The target is the large ribosomal subunit protein uL23 from the DPANN group.

Target sequence: MIIQYPLSTEKSIRLMESENKLIFVVSPKATKPEIKKEIEQMLKVTVDKVTVLIGADGRKRAYVKFGKDTPAIDVATKLGLM

Starting antibody Fv: VH: EVQLQESGAELMKPGASVKISCKATGYDYTLLGLEWIKQRPGHSLEWIGEILAWIGKTYYNEKVKGKVTFTADASSNTAYMQLSSLTSEDSAVYYCARMDSKYQYWGQGTTLTVSS VL: DIELTQSPATLSVTPGDSVSLSCRASQSVLFLLHWYQQKSHESPRLLIKYASKLASGIPSRFSGSGSGTDFTLSINSVETEDFGVYFCQQRGIGTRTFGGGTKLDIK

Structure prediction before any mutation:
């Protein structure tokens, strides 16, 4: 599985509210299309955009923006984060 | 229709261990996130922790570390909470709960009585 | 842990009254505050999620407000089915905690 775990931090909560995004730690070799596909299939939601970066801890983070009909907080709730 | 069905009431002696089950039905991705909540008679609700079976992670209230272990069996859609070294303070109703985007689902509660 | 203080502990009202229940957090929980109703010998029921969002299937006479540390559950025109105990729960980062509850009794 490409998705390793979601981040649950004050920053991630604010992004969820302000930008309809969640942050996941992903496999180092994961590509944006692979991340999008896995999230859409696992959670049965629409993903608008995936952006990736390497965090300060050396781990690859995926910033996942959900579609207008999919509030990020509802996704977080489904995942047991909120 | 989602349902969470817990195992039946338990009568236990101090020092024993018990395993409470929570079986989910009517749910495509059962056990993505499942919480456990304790309620002693006449008291408020106390969050015990959660299991995120989809990533294999467990999170516990610091107050119950060393007492509680969560496990899950994906083939039977059943989560388990084990309590060890039981004392009278463990006598309570134990709920499993699951929230999705629209509803929150609760088990019926499992009453645990610990007495000598 | 974040402590939640609910007040009053007991509130006695007549059906038709409007009431407000208070929940105060020891530190900010942003908007991450839920309200639950529990009747005798039943599992809790979610009323309000994320401070102000009405849960599915809950009558519109229930509403929630507040953010940060101060939260309010309002019931406009209490009905006989509304008597029971009301709990707030914070769902911020870390341990999730419940308040001590407010019992809503018939006068």

All structures and binding effects described here are inferred by computation, not observed.

The first mutant carries H:M99A, H:S101P and L:I93V (H: and L: mark the binder's heavy and light chains, each numbered sequentially; target residues have no prefix). In CDR-H3, H:M99 rests on T77 and H:S101 on D74, while L:I93 in CDR-L3 covers S8, T9 and I13. The mutant ranks better than the start and becomes the incumbent, the design to beat. The alanine only grazes T77 and M82, and the valine keeps T9, but the proline meets both D74 and K78. Proline may also stiffen the loop, though no single mutation can take the credit.

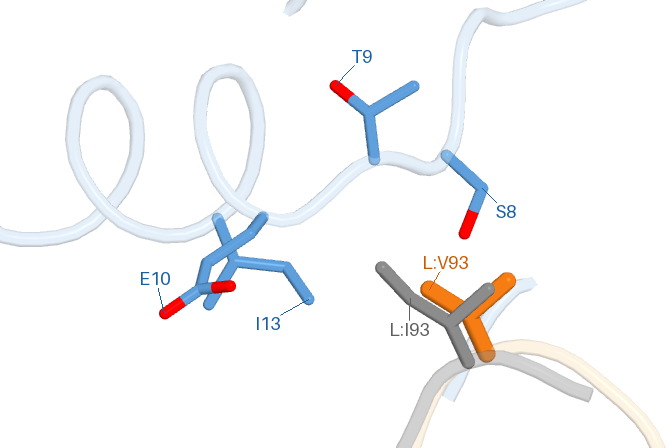
L:I93V beside S8, T9 and I13, with the old side chain gray, the new one orange and target residues blue. Dashes in these pictures mark polar contacts in a single prediction; the text follows the consensus of the predictions, so the two can differ.

Next come H:Y29F, H:W54Y and L:Y50D. H:Y29 brushes M42, L43 and K78. H:W54 nestles among M1, I3, P6, F24, M42 and L79, hydrogen-bonding to the L79 backbone, while L:Y50 lies against I73 and M82 and hydrogen-bonds to T77. Computed binding goes down sharply. No reliable pose emerges, but tyrosine may underfill the tryptophan's hydrophobic pocket, and aspartate probably suits I73 and M82 poorly.

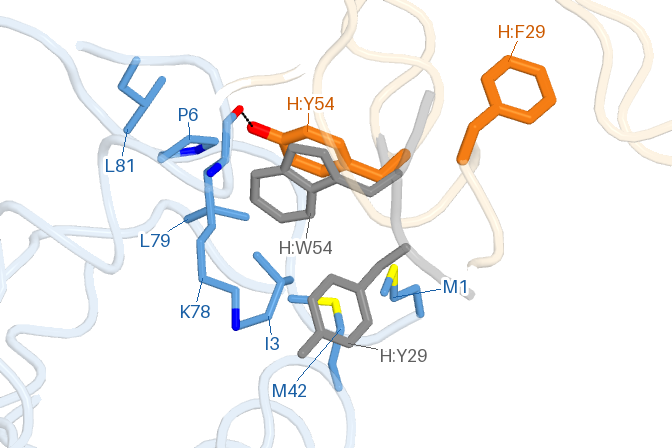
H:W54Y and H:Y29F, with M1, I3, P6, M42, K78 and L79.

H:E50G, H:L52S and L:V93L alter two CDR-H2 residues that touch G80, H:E50 only lightly, and the valine on T9. By the model, this mutant is far less likely to bind. Its placement is uncertain; shrinking two neighboring side chains may remove support around G80.

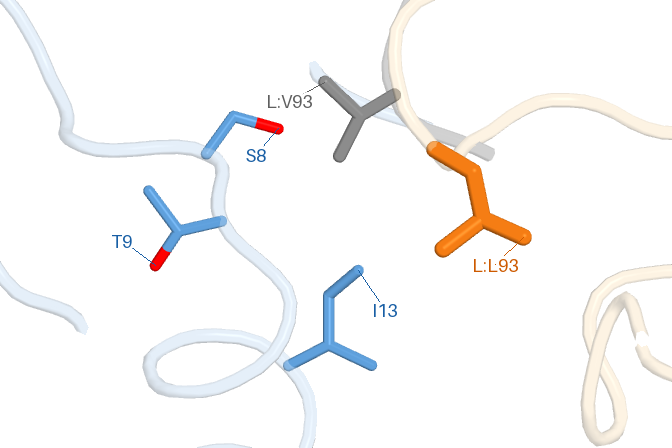
L:V93L laid onto the incumbent's pose, near S8, T9 and I13.

Another mutant combines H:A99L, H:P101A and L:Y50V. The alanine skims T77 and M82, the proline meets D74 and K78, and the tyrosine engages I73, T77 and M82. The result ranks far worse. H:L99 reaches T77, but H:A101 keeps only D74 and L:V50 only I73. H:R98 also releases K78, and H:W54 loses I3. A new salt bridge from L:K49 to D74 apparently cannot repay these losses.

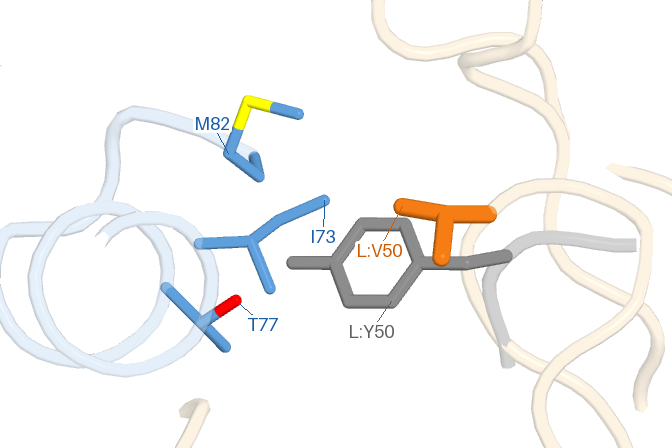
L:Y50V with I73, T77 and M82.

L:F31L, L:R91E and L:V93M replace a ring lying on I13 and E17, an arginine hydrogen-bonded to the M82 backbone, and the valine at T9. A much weaker binder is expected, and the model settles on no dependable pose. M82 ends the target chain, so one possibility is that its terminal carboxylate repels the new glutamate.

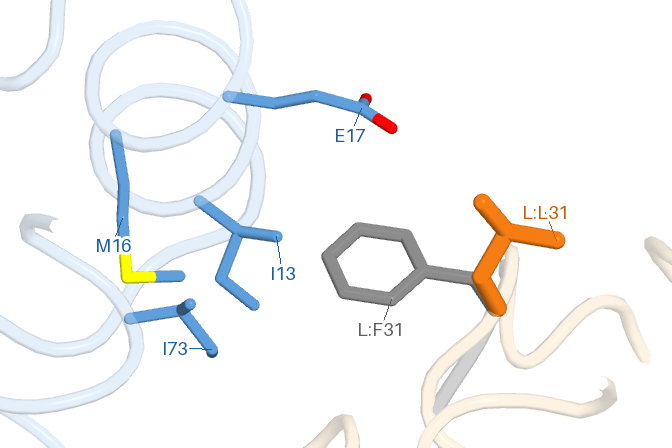
L:F31L laid onto the incumbent's pose, beside I13, M16, E17 and I73.

H:G33S changes a CDR-H1 glycine in faint contact with K78, L79 and G80. Computed binding goes up, and this mutant becomes the incumbent. Serine touches the same residues just as faintly, while L:F31 gains I73. The local contacts do not explain the gain; serine may help by restricting a flexible backbone.

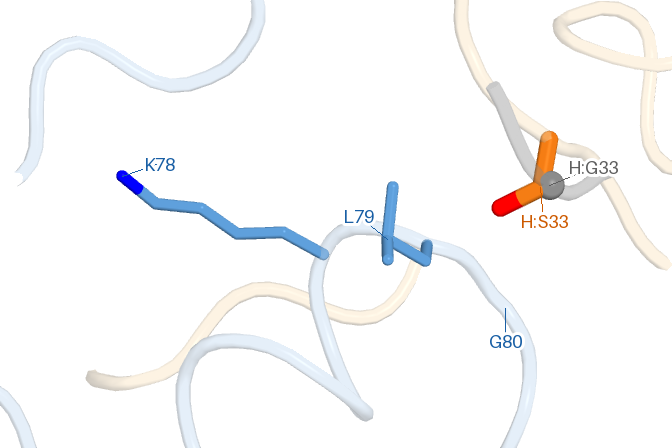
H:G33S next to K78, L79 and G80.

H:L34M, H:K57M and H:Y103G all replace residues without steady target contact. The mutant is superior by the score, and all three mutations are carried forward. H:M57 now leans on Y5 and nearby H:I55 gains P6, although H:R98 no longer rests on K78, nor L:L32 on M82. Methionine is a good partner for an aromatic ring, which may explain the gain, but the other two mutations, still away from the target, could act indirectly.

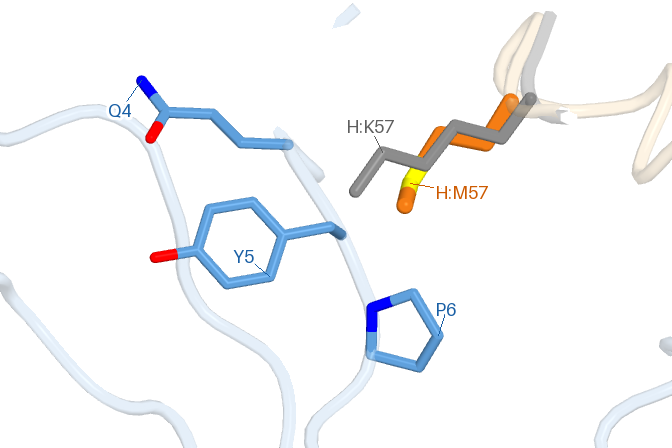
H:K57M with Q4, Y5 and P6.

The next mutations are H:L32R, H:A99N and L:L32V. H:L32 sits against K78, H:A99 grazes T77, and L:L32 contacts I13. This combination ranks worse. H:N99 meets T77 and hydrogen-bonds to the M82 backbone, and L:V32 trades I13 for M82. H:R32 only brushes L43, K78 and L79, while H:W54 loses M1, I3 and F24. A positive charge beside K78 may be unsettling the heavy chain's fit.

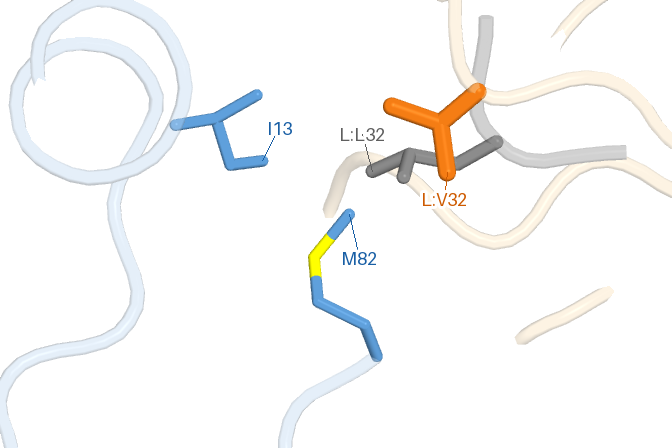
L:L32V with I13 and M82.

Now take H:D100E, H:P101L and L:L30S. The aspartate lightly touches T77, the proline rests on D74, and the leucine lies on I13. The model finds this mutant less likely to bind. H:E100 forms a salt bridge with K78 and H:L101 spreads over D74, V75 and K78, but L:S30 leaves the target, H:I55 loses M1 and P6, and H:M57 loses Y5. Gains along the helix seem to cost more useful contacts elsewhere.

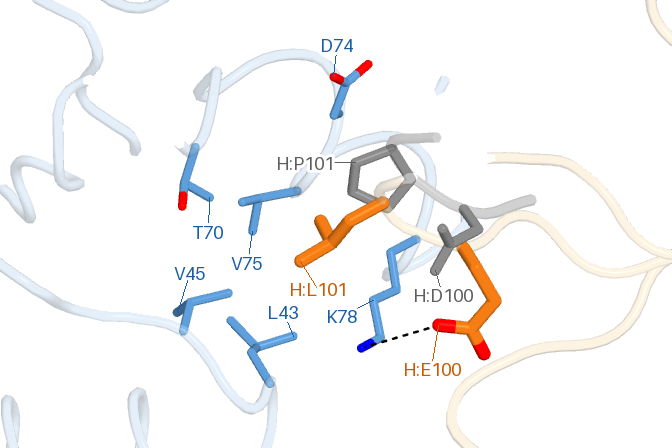
H:P101L and H:D100E near D74, V75 and K78, with the old binder laid onto the new pose.

H:L52Y, L:K53H and L:R91Q change a leucine on G80, a lysine skimming I73 and an arginine against M82. By the score, the mutant is far inferior. H:Y52 and L:Q91 keep those partners and hydrogen-bond to their backbones, and L:H53 brushes E17. However, H:W54 loses M1 and I3, and H:I55 loses M1. The bulkier tyrosine may lever CDR-H2 away from its pocket.

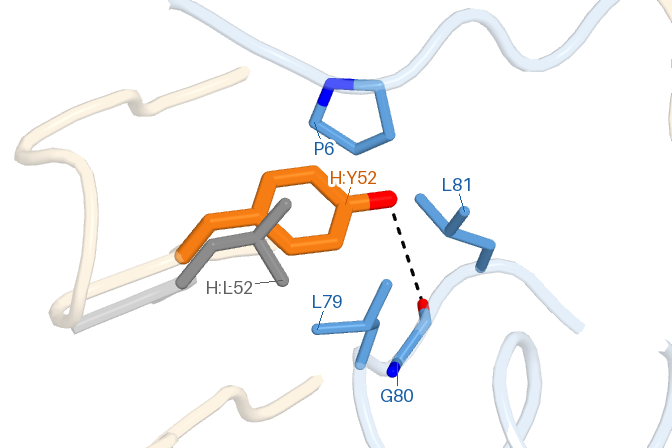
H:L52Y among P6, L79, G80 and L81.

H:L52Y appears again, with L:Y50S and L:R96T. In the incumbent, H:L52 covers G80, and L:Y50 lies on I73 and M82 while hydrogen-bonding to T77 and the M82 backbone. L:R96 touches M82 and hydrogen-bonds to the backbone of G80 and L81. Computed binding falls steeply. H:Y52 again bonds to G80, and H:W54 again loses M1 and I3. L:S50 scarcely reaches M82 and L:T96 has no steady contact, so both are probably too short to hold the target's tail.

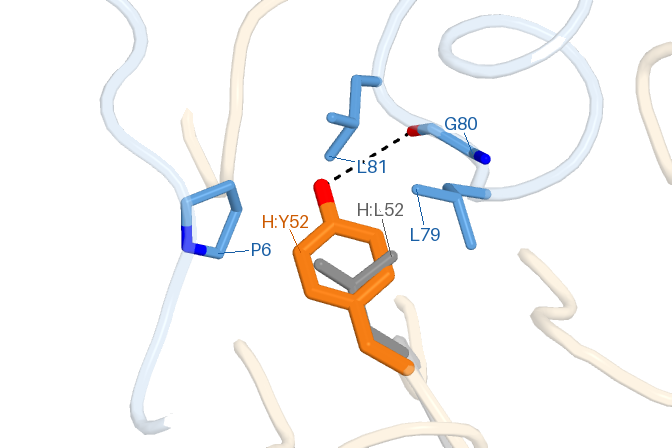
H:L52Y in this mutant, with P6 and L79 through L81.

L:L32V is then made alone, shortening the CDR-L1 leucine on I13. It ranks about the same, and the incumbent stays. The valine shifts to M82, L:F31 also gains M82, and L:L30 gains E10. These gains may offset H:I55 losing P6, and L:Y50 and L:R96 losing backbone hydrogen bonds to M82 and L81. The earlier decline with L:L32V therefore probably involved its companions, H:L32R and H:A99N.

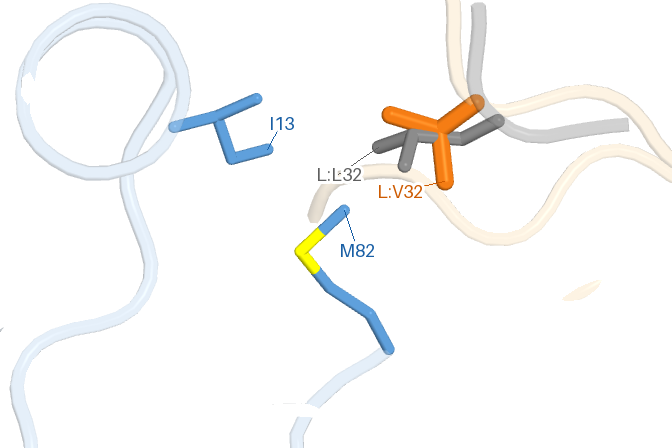
L:L32V as a single mutation, beside I13 and M82.

H:A99R, L:L30F and L:Y50L replace the alanine grazing T77, the leucine on I13, and the tyrosine spanning I73, T77 and M82. The mutant is expected to be a far weaker binder. H:R99 hydrogen-bonds to the M82 backbone and L:F30 covers E10 and I13, but L:L50 merely brushes I73, and contacts elsewhere with Y5, P6 and T9 are lost. Leucine cannot supply the tyrosine's hydrogen bonds, which likely contributes.

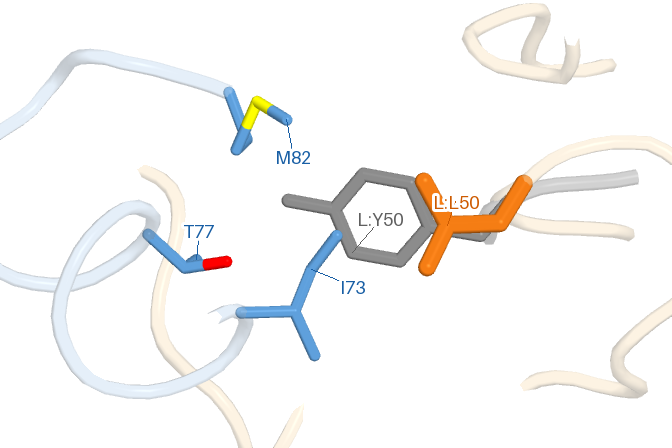
L:Y50L with I73, T77 and M82.

With H:A99L, H:P101H and L:L32Y, the contacts at stake are a light one to T77 and firmer ones to D74 and I13, respectively. Binding is much less likely, by the model. H:L99 presses on T77, H:H101 keeps D74, and L:Y32 meets M82 and hydrogen-bonds to E17. Meanwhile L:F31 loses I13, H:I55 loses P6, and L:Y50 loses its bond to M82. The added bulk may displace well-placed neighbors.

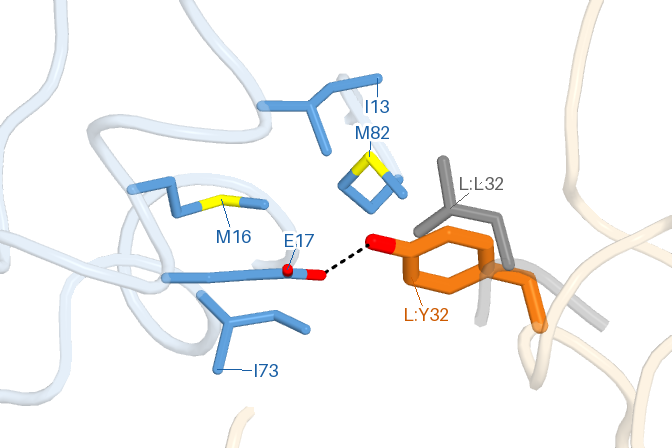
L:L32Y among I13, E17, I73 and M82.

L:L30Y, L:Y50S and L:V93Y alter the leucine on I13, the tyrosine at I73, T77 and M82, and the valine on T9. The mutant is inferior by the score. L:Y30 contacts I13 and hydrogen-bonds to E10, and L:Y93 moves onto I13 as L:F31 loses it. L:S50 only skims I73. The new rings apparently do not make up for the one removed.

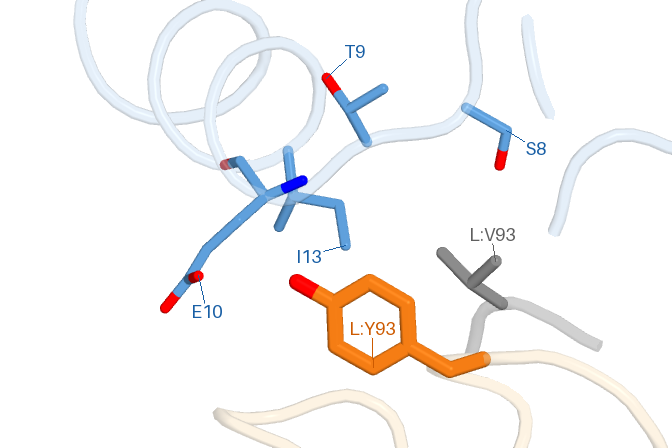
L:V93Y near S8, T9, E10 and I13.

H:S33R, H:A99L and H:P101M enlarge the serine brushing K78 through G80, the alanine grazing T77, and the proline on D74. This mutant ranks far worse. H:R33 lies more firmly on K78 through G80, H:L99 just reaches T77 and K78, and H:M101 covers V45, D74, V75 and K78. H:D28 gains a salt bridge with K44, but H:R98 comes close to the like-charged K78, and H:I55 and H:M57 lose contacts with M1, Y5 and P6. Repulsion and a displaced CDR-H2 are both plausible causes.

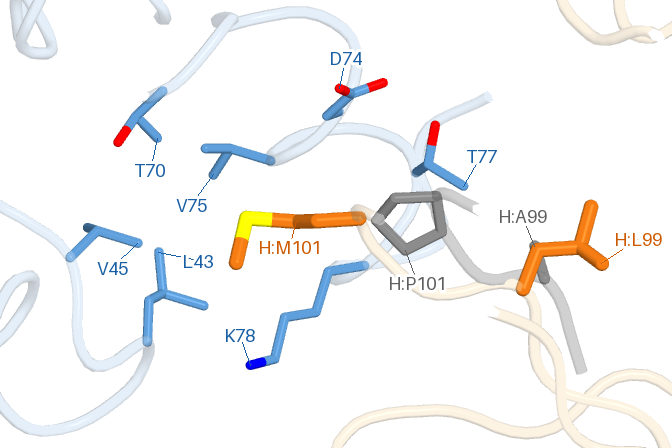
H:P101M and H:A99L with V45, D74, V75, T77 and K78.

The best design overall carries H:G33S, H:L34M, H:K57M, H:M99A, H:S101P, H:Y103G and L:I93V. It ranks far better than the start, and its interface is predicted with confidence.

Final sequence: VH: EVQLQESGAELMKPGASVKISCKATGYDYTLLSMEWIKQRPGHSLEWIGEILAWIGMTYYNEKVKGKVTFTADASSNTAYMQLSSLTSEDSAVYYCARADPKGQYWGQGTTLTVSS VL: DIELTQSPATLSVTPGDSVSLSCRASQSVLFLLHWYQQKSHESPRLLIKYASKLASGIPSRFSGSGSGTDFTLSINSVETEDFGVYFCQQRGVGTRTFGGGTKLDIK

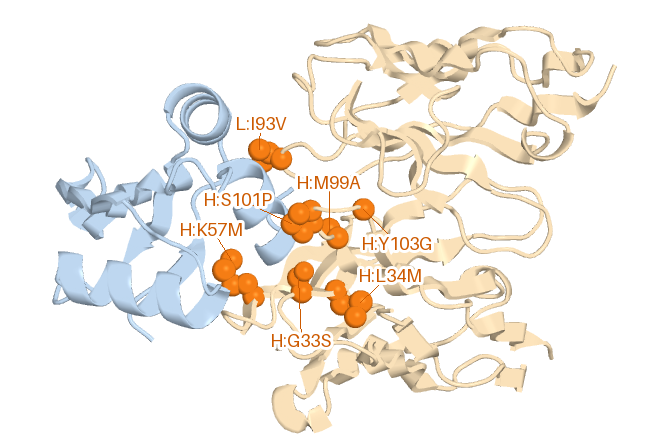
The final complex, with the target pale blue, the binder pale orange and side chains that differ from the start as orange spheres.

The predictions favor a binder that holds both the target's hydrophobic pocket and its tail, though most positions were changed only in combination. On the pocket side, they favor tryptophan at H:54 among M1, I3, P6, F24, M42 and L79, supported by nonpolar H:L52, H:I55 and H:M57. At the tail, they favor tyrosine at L:50, whose ring and hydroxyl engage I73, T77 and M82, and arginines at L:91 and L:96, the latter bonding to the backbone of G80 and L81. Hydrophobic L:L30, L:F31 and L:L32 cover I13, with valine tolerated at L:32, and L:V93 meets T9. Facing D74 through G80, the favored residues are compact: H:S33, H:A99 and H:P101.

The predictions disfavor mutants that replace L:Y50 or the tail-binding arginines, enlarge H:52, H:99 or H:101, or add positive charge near K78. Extra hydrogen bonds and salt bridges do not raise computed binding in the mutants where CDR-H2 gives up its hydrophobic contacts.